# Side-chain recognition between a nanobody and a MerR-type protein

The target is an HTH merR-type domain-containing protein from Gammaproteobacteria.

Target sequence: MYIGEVAKKTGLSIKAIRLYEERGLITLPPRKGRYRYYNASHVEILNLIKEAKSLGSTLSQLEAVIVYDNGEVDWPKIESFLIKLKCQLTQQTEILKERIGKVDACLSAINSCPTMLDSAPKGRE

Starting nanobody, numbered sequentially along the chain: QLQLVESGGGLVQAGGSMRLSCAASRNIARDAMGWHRQAPGKQRELVAKIKKSYIAYADSVKGRFTISRDNTKNTVYLQMNSLKVEDTAVYYCAAFSFSTMQAYWGQGTQVTVSS

This is the structural model for those sequences.
Amino acid sequence: MYIGEVAKKTGLSIKAIRLYEERGLITLPPRKGRYRYYNASHVEILNLIKEAKSLGSTLSQLEAVIVYDNGEVDWPKIESFLIKLKCQLTQQTEILKERIGKVDACLSAINSCPTMLDSAPKGRE
Amino acid sequence: QLQLVESGGGLVQAGGSMRLSCAASRNIARDAMGWHRQAPGKQRELVAKIKKSYIAYADSVKGRFTISRDNTKNTVYLQMNSLKVEDTAVYYCAAFSFSTMQAYWGQGTQVTVSS
Repeated sequence: MYIGEVAKKTGLSIKAIRLYEERGLITLPPRKGRYRYYNASHVEILNLIKEAKSLGSTLSQLEAVIVYDNGEVDWPKIESFLIKLKCQLTQQTEILKERIGKVDACLSAINSCPTMLDSAPKGRE
Repeated sequence: QLQLVESGGGLVQAGGSMRLSCAASRNIARDAMGWHRQAPGKQRELVAKIKKSYIAYADSVKGRFTISRDNTKNTVYLQMNSLKVEDTAVYYCAAFSFSTMQAYWGQGTQVTVSS
């Protein structure tokens, strides 16, 4: 398929697809006539790149992870990266839960005793 | 959009062998395929997975179970040898499509290993 159809299938701009090819994230497509002719494997990796970026990965991180041996992507390396990404997202979730807990504590202090706001320790420094 | 139907489950004596099959409703040559299992009272766990030439197994089944794929029949297999009572579970076929970024699951087949 030509780049216009790849853009439709992936939702990526033509500029993004060419950048990812240039950066080696997809293999060099063969030519059909004068134009690049992409295959289903290219679309799959482009979809993976798009999804990983939407989950917080940077292009530089993906360049270190999406590597090829004899035209085949190193799936074990991608898997290791996704496990690490899951761990990072889990840690972010725990941080947000802690922040929600702090907000709840503040709300409880305000609601539990109106005079507590008037007699709160003075931070005069 | 992708249907998976497991078969081949049943009752087997410990030390025996069994082969599970997963028939897909379309070509699966480009999908990531896997087998998961869920024993009573336990969480579902990965048993084996296959994507093109990449194959991986859970430590508990290495050397005993073999995943394979026949793309001409749109079928994934799990050959289970040297079965143990702890292998008793409902076995699920799973697929992940990189075209849709979605997972698909079968309804499962029961495997019971008696001592």

Nothing here was measured: all structures and effects on binding are a model's predictions.

## 1. Isoleucine in place of Ser99

The binder's Ser99, in CDR3, only grazes the target's Glu44 and Asn47. Upon substitution with isoleucine, the complex is predicted to form more readily.

Ile99 rests against target Val43 and Glu44, and a backbone hydrogen bond links it to Asn47. The larger, nonpolar side chain probably covers helix surface that serine leaves bare. This variant becomes the current lead.

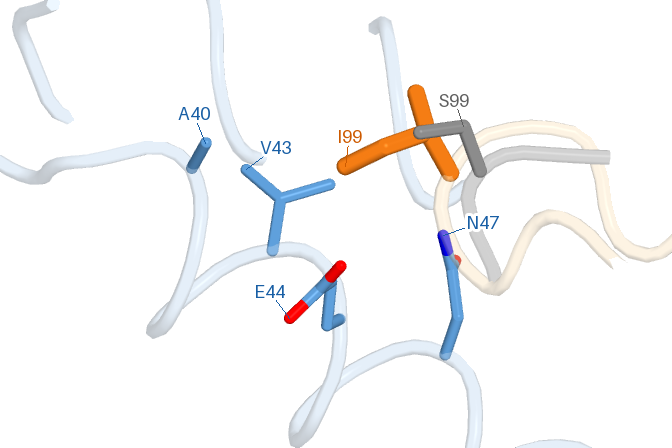
Isoleucine (orange) in place of the binder's Ser99 (gray), with target Ala40, Val43, Glu44 and Asn47 in blue. These views use one predicted model apiece and draw its polar contacts as dashes; some don't hold up in repeat predictions, and the text doesn't count them.

## 2. Arginine in place of Phe98

The binder's neighboring Phe98 lies against target Glu44 and Trp75, with a backbone hydrogen bond to Asn47. With arginine in its place, the nanobody is expected to bind far worse.

The model finds no reliable placement for the variant. An acidic neighbor might seem to invite arginine, but the site appears to need nonpolar packing. Phe98 stays.

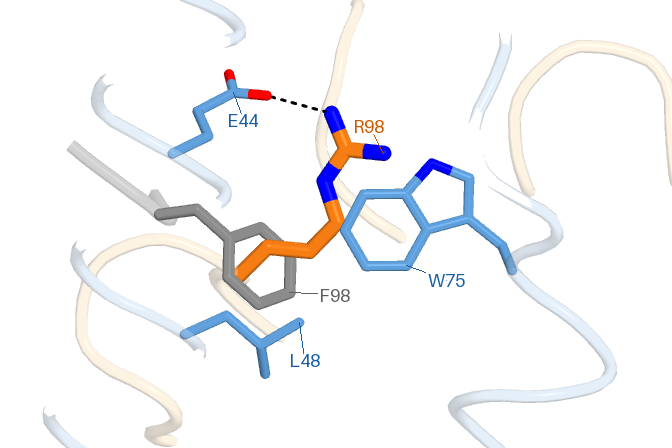
Arginine in place of the binder's Phe98, with target Glu44, Leu48 and Trp75.

## 3. Valine in place of Phe98

Valine offers a small, branched hydrocarbon where the binder's ring meets target Glu44 and Trp75. The variant's affinity is estimated to be far below that of the current lead.

No dependable complex emerges. Nonpolar character alone seems insufficient, perhaps because valine is too short to span the gap.

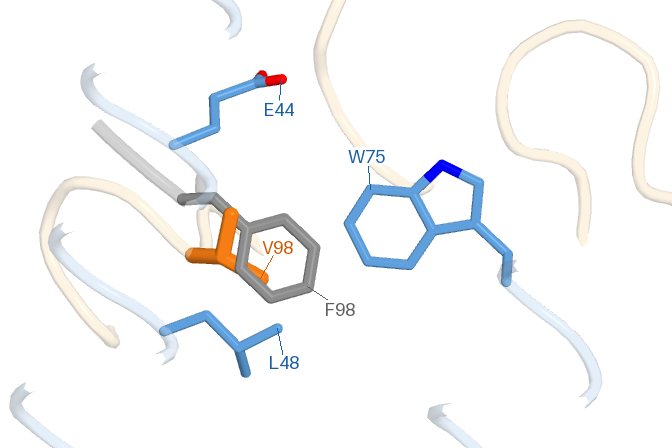
Valine in place of the binder's Phe98, overlaid on the current lead's pose, with target Glu44, Leu48 and Trp75.

## 4. Glutamate in place of Phe98

This substitution brings a negative charge to the same contact with target Glu44 and Trp75. The model indicates a greatly weakened interface.

The bound arrangement is uncertain, but a carboxylate here would probably have to shed water while facing the like charge of target Glu44. The current lead stands.

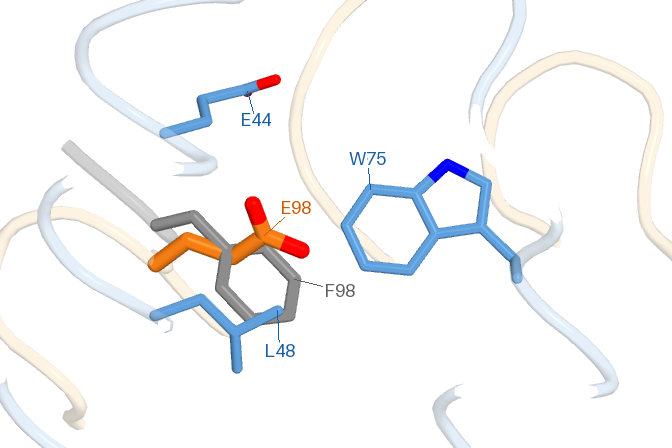
Glutamate in place of the binder's Phe98, overlaid on the current lead's pose, with target Glu44, Leu48 and Trp75.

## 5. Arginine in place of Ile99

A long, positive side chain replaces the binder's Ile99, which covers target Val43 and Glu44. The predicted outcome for engagement of the target is a loss.

Arg99 keeps the backbone hydrogen bond to target Asn47 but gives up the packing, the likely source of the penalty. Elsewhere, binder Arg30 gains packing against target Glu44, and binder Met101 against target Leu48, without making up the difference. Ile99 is retained.

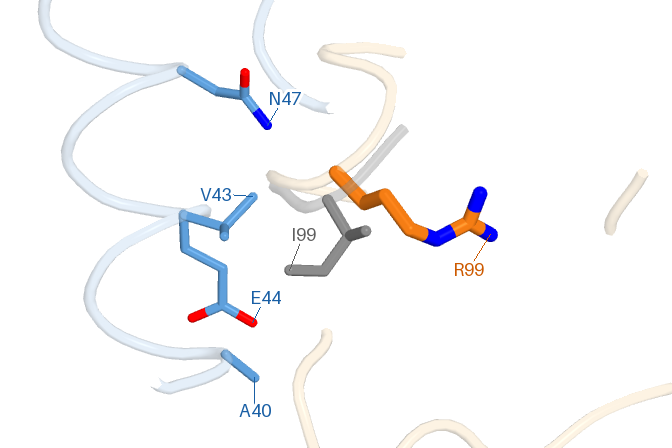
Arginine in place of the binder's Ile99, with target Ala40, Val43, Glu44 and Asn47.

## 6. Proline in place of Phe98

The binder's Phe98 meets target Glu44 and Trp75 and shares a backbone hydrogen bond with Asn47. Against this target, proline makes for a far worse binder in the prediction.

The variant cannot be placed with confidence. Proline has little reach, lacks an amide hydrogen and restricts the backbone, so both packing and loop shape may suffer. It is set aside.

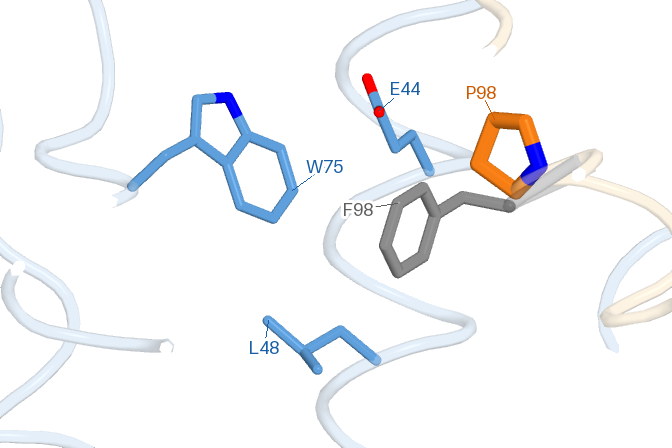
Proline in place of the binder's Phe98, with target Glu44, Leu48 and Trp75.

## 7. Proline in place of Tyr54

In CDR2, the binder's Tyr54 lies across target Trp75, Pro76 and Glu79, and hydrogen-bonds to that glutamate. Upon substitution with proline, the modelled complex forms far less readily.

No trustworthy structure results. Losing the ring and its hydroxyl probably removes both kinds of contact, and the loop may also be distorted. Tyr54 stays.

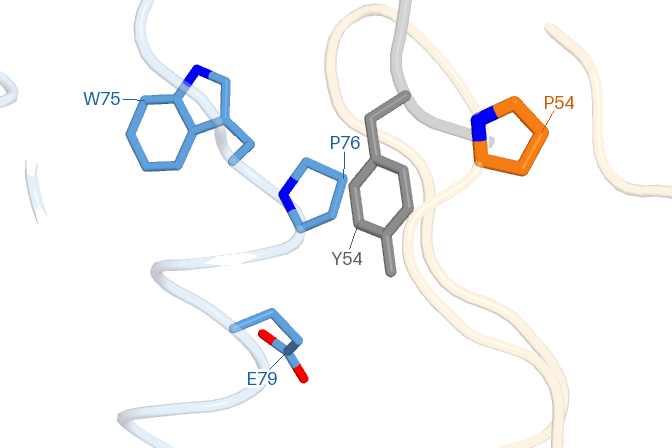
Proline in place of the binder's Tyr54, with target Trp75, Pro76 and Glu79.

## 8. Substitutions at positions 30, 99, 100 and 101

The binder takes serine in place of Arg30, arginine in place of both Ile99 and Thr100, and phenylalanine in place of Met101. In the current lead, Arg30 touches target Ala40 and hydrogen-bonds to Ser41, while Ile99 covers target Val43 and Glu44. Thr100 has no lasting contact, and Met101 rests on target Asn47 and Glu51. With all four substitutions in place, the nanobody is expected to bind far worse.

Its position on the target is unresolved. Arg99 is unfavorable alone in step 5 and may contribute, but the effects cannot be separated here. None is carried forward.

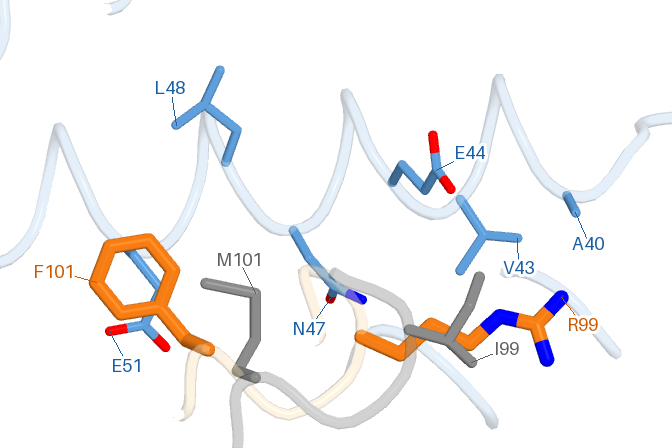
Arginine and phenylalanine in place of the binder's Ile99 and Met101, with target Val43, Glu44, Asn47, Leu48 and Glu51.

## 9. Substitutions at positions 28, 30, 52 and 101

The binder takes valine in place of Ile28, threonine in place of Arg30, aspartate in place of Lys52 and tryptophan in place of Met101. Ile28 has no persistent contact, Arg30 meets target Ala40 and Ser41, Lys52 brushes target Glu72, and Met101 lies on target Asn47 and Glu51. The variant's affinity is estimated to be higher than that of the current lead.

Trp101 packs against target Leu48 and Glu51. Asp52 hydrogen-bonds to target Trp75, although it sits near the like charge of Glu72, and binder Ser53 gains a backbone hydrogen bond to that glutamate. Val28 has no lasting contact, and Thr30 only skims target Ala40 and Glu44.

The new packing and hydrogen bonds plausibly outweigh the lost contacts, though no single substitution can be credited. All four enter the current lead.

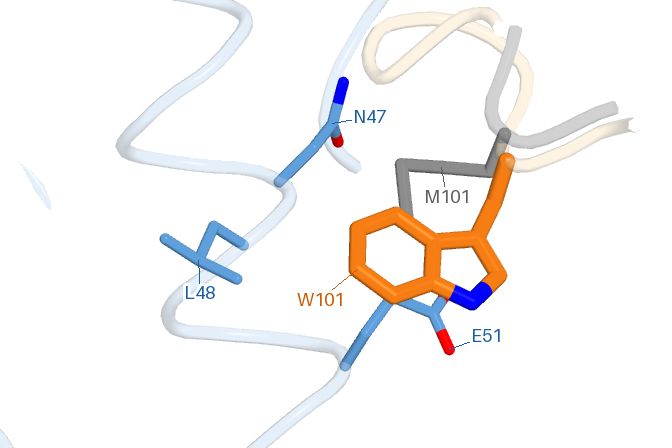
Tryptophan in place of the binder's Met101, with target Asn47, Leu48 and Glu51.

## 10. Tyrosine in place of Lys51

The binder's Lys51, in CDR2, forms a salt bridge with target Glu44 and leans on Trp75. According to the model, tyrosine severely weakens the interface.

No convincing complex is found. An aromatic ring might pack against tryptophan, but it cannot replace the charge pair and may be too bulky. Lys51 is kept.

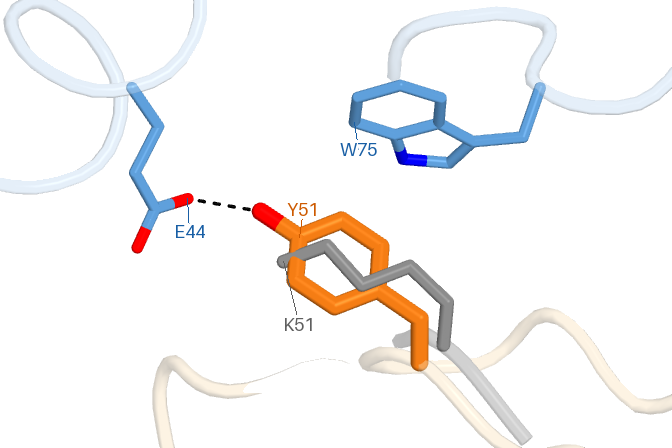
Tyrosine in place of the binder's Lys51, with target Glu44 and Trp75.

## 11. Glutamate in place of Asp52

This step adds a methylene group to the binder's Asp52, which hydrogen-bonds to target Trp75 near Glu72. The computed outcome for engagement is essentially no change.

Glu52 keeps the hydrogen bond and packs against target Glu72 and Trp75, but its charge now lies near target Glu44 as well as Glu72. Added packing and added repulsion may cancel. Asp52 remains.

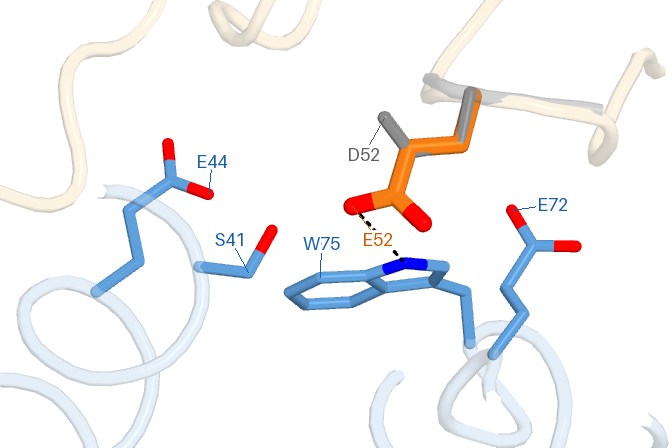
Glutamate in place of the binder's Asp52, with target Ser41, Glu44, Glu72 and Trp75.

## 12. Leucine in place of Phe98

An aliphatic side chain replaces the binder's ring against target Glu44 and Trp75. Leucine makes for a binder of about the same predicted strength.

Leu98 preserves both contacts and the backbone hydrogen bond to target Asn47. Set beside valine, this suggests that the site needs a nonpolar side chain of sufficient reach, which need not be aromatic. The current lead keeps Phe98.

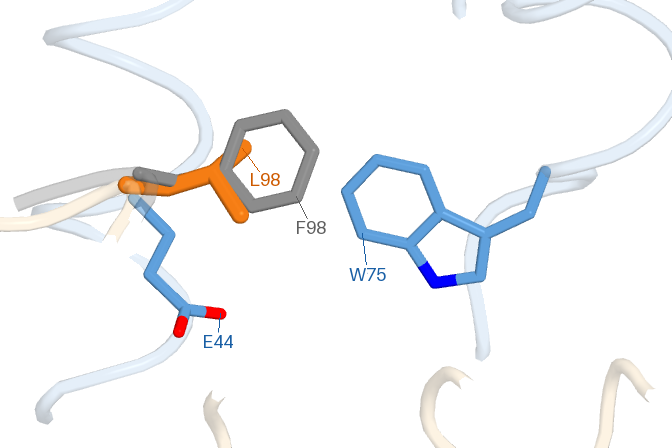
Leucine in place of the binder's Phe98, with target Glu44 and Trp75.

## 13. Lysine in place of Tyr54

Lysine brings a positive charge to where the binder's Tyr54 contacts target Trp75, Pro76 and Glu79. Upon this substitution, the complex is predicted to form far less readily.

The model settles on no clear binding mode. A possible salt bridge to target Glu79 apparently cannot compensate for the ring's broad surface. Tyr54 is retained.

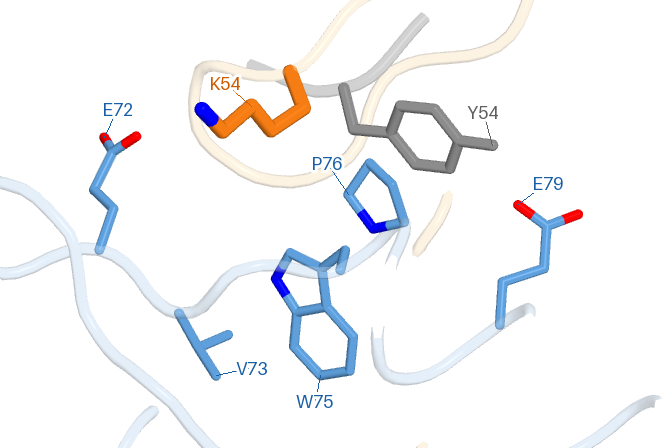
Lysine in place of the binder's Tyr54, with target Glu72, Trp75, Pro76 and Glu79.

## 14. Serine in place of Lys51

A short, neutral side chain replaces the binder's Lys51, the partner of target Glu44 and Trp75. With serine in place, the nanobody is expected to bind much more weakly.

The geometry of the complex is uncertain. Since small serine and large tyrosine both fare badly, the likely common cause is loss of lysine's charge and long, flexible stem. Lys51 stays.

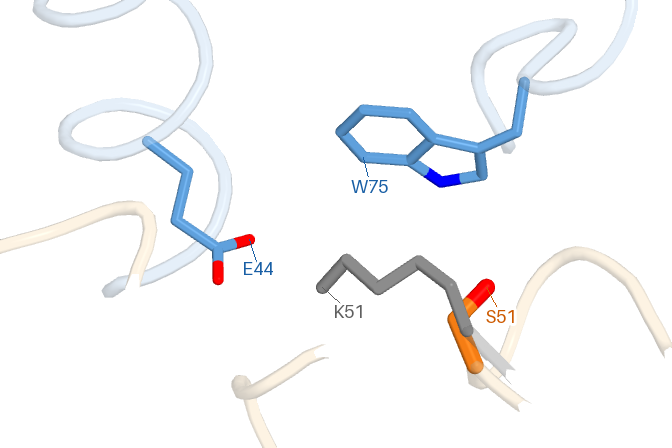
Serine in place of the binder's Lys51, overlaid on the current lead's pose, with target Glu44 and Trp75.

## 15. Glutamine in place of Tyr54

Glutamine offers a neutral amide where the binder's Tyr54 covers target Trp75 and Pro76 and hydrogen-bonds to Glu79. The variant's estimated affinity is lower than that of the current lead.

Gln54 packs against target Glu72 and Trp75, and hydrogen-bonds to Glu72 and the target backbone at Val73 and Trp75. These bonds may explain why it costs less than proline or lysine, but its contacts with target Pro76 and Glu79 are gone. Tyr54 remains.

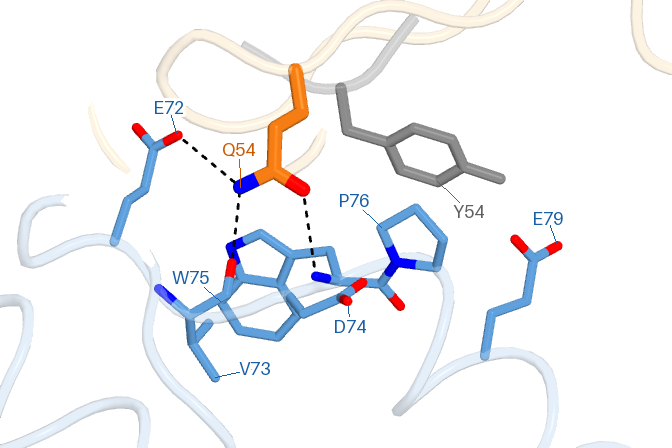
Glutamine in place of the binder's Tyr54, with target Glu72, Val73, Trp75, Pro76 and Glu79.

## 16. Phenylalanine in place of Trp101

The binder's Trp101 rests on target Leu48 and Glu51. The model suggests that phenylalanine leaves the interface about as strong.

Phe101 holds both contacts and also reaches target Asn47, so the smaller ring seems to cover this patch adequately. The current lead keeps Trp101.

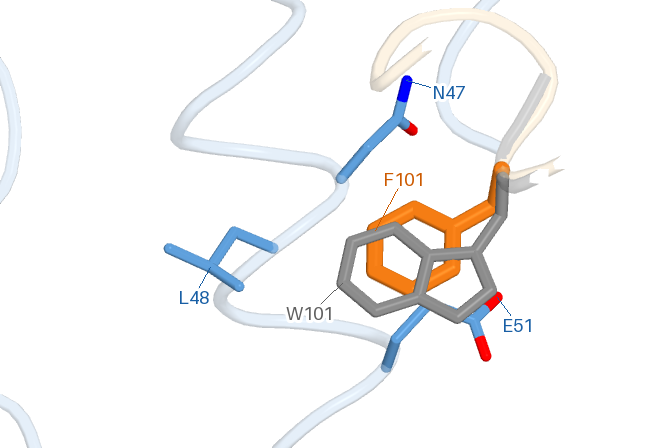
Phenylalanine in place of the binder's Trp101, with target Asn47, Leu48 and Glu51.

## 17. Arginine in place of Thr30

The binder's Thr30, in CDR1, makes only glancing contact with target Ala40 and Glu44, and this substitution returns it to the starting residue. The predicted outcome for engagement is an improvement.

Arg30 packs against target Ser41 and Glu44 and forms a salt bridge with the latter. Its length and charge probably suit an acidic surface that threonine scarcely reaches. This suggests that step 9 gains despite its threonine: a favorable group can conceal an unfavorable member. Arg30 joins the current lead.

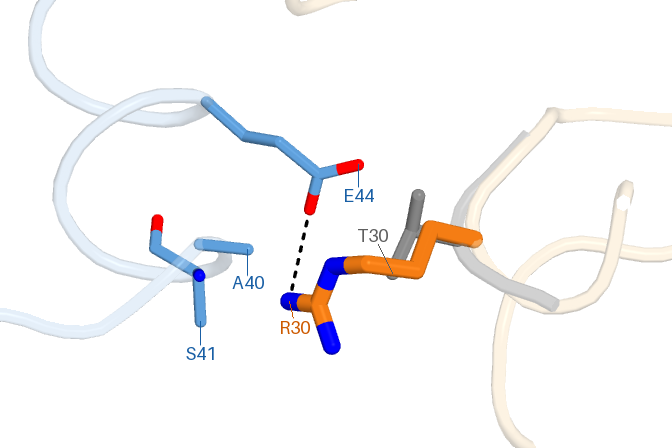
Arginine in place of the binder's Thr30, with target Ala40, Ser41 and Glu44.

## 18. Substitutions at positions 30, 52, 54 and 99

The binder takes tyrosine in place of Arg30, threonine in place of Asp52, and arginine in place of both Tyr54 and Ile99. Arg30 pairs with target Glu44, and Asp52 hydrogen-bonds to target Trp75. Tyr54 covers target Trp75, Pro76 and Glu79, while Ile99 covers target Val43 and Glu44. Against this target, the combination is predicted to make a far worse binder.

No reliable complex is obtained. Other variants at binder positions 30, 54 and 99 make those sites plausible contributors, but this step isolates none. The current lead is unchanged.

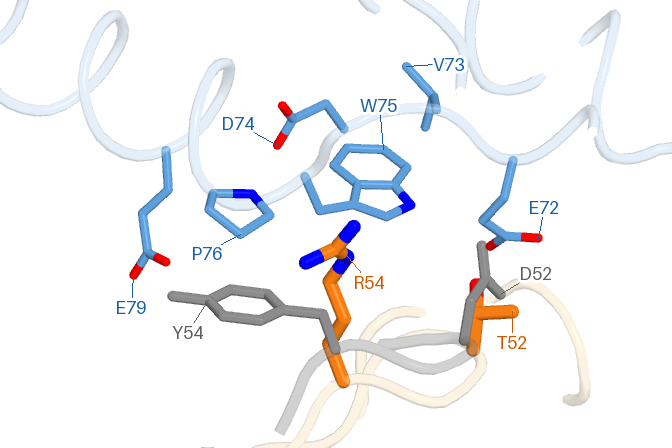
Arginine and threonine in place of the binder's Tyr54 and Asp52, with target Glu72, Trp75, Pro76 and Glu79.

## What the predictions favor

The best-ranked variant is that of step 17: QLQLVESGGGLVQAGGSMRLSCAASRNVARDAMGWHRQAPGKQRELVAKIKDSYIAYADSVKGRFTISRDNTKNTVYLQMNSLKVEDTAVYYCAAFSFITWQAYWGQGTQVTVSS

It differs from the starting nanobody by Val28, Asp52, Ile99 and Trp101. Its predicted binding is far better, and the modelled interface is moderately confident.

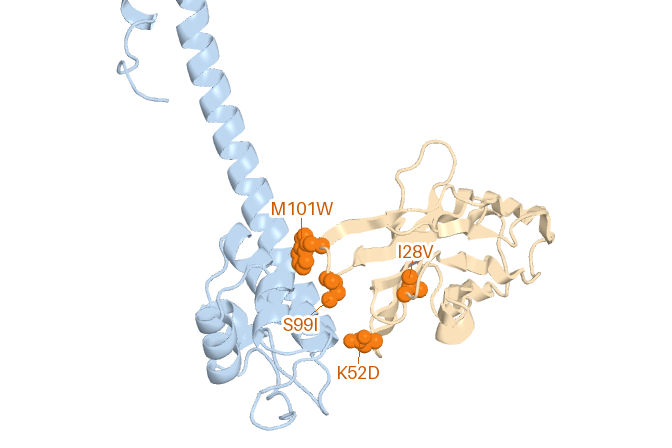
The whole final complex, with the target pale blue, the binder pale orange and side chains that differ from the start as orange spheres.

The predictions favor a binder that combines nonpolar packing around target Trp75 and the Glu44 helix with well-placed positive charges. The packing calls for phenylalanine or leucine at binder position 98, tyrosine at 54 and isoleucine at 99, with tryptophan and phenylalanine about equal at 101. Binder Lys51 and Arg30 supply long, positive side chains for target Glu44. Binder Lys49 pairs with target Glu79 and binder Ser53 hydrogen-bonds to target Glu72, though neither is varied here. Either acidic residue at binder position 52 can hydrogen-bond to target Trp75.

The predictions disfavor short or charged side chains at binder position 98, proline at 54 or 98, loss of the ring at 54 and loss of the charge at 51. Although this face of the target is acidic, they favor positive charge where it forms a salt bridge, and disfavor it where it displaces the packing residues at 54, 98 or 99.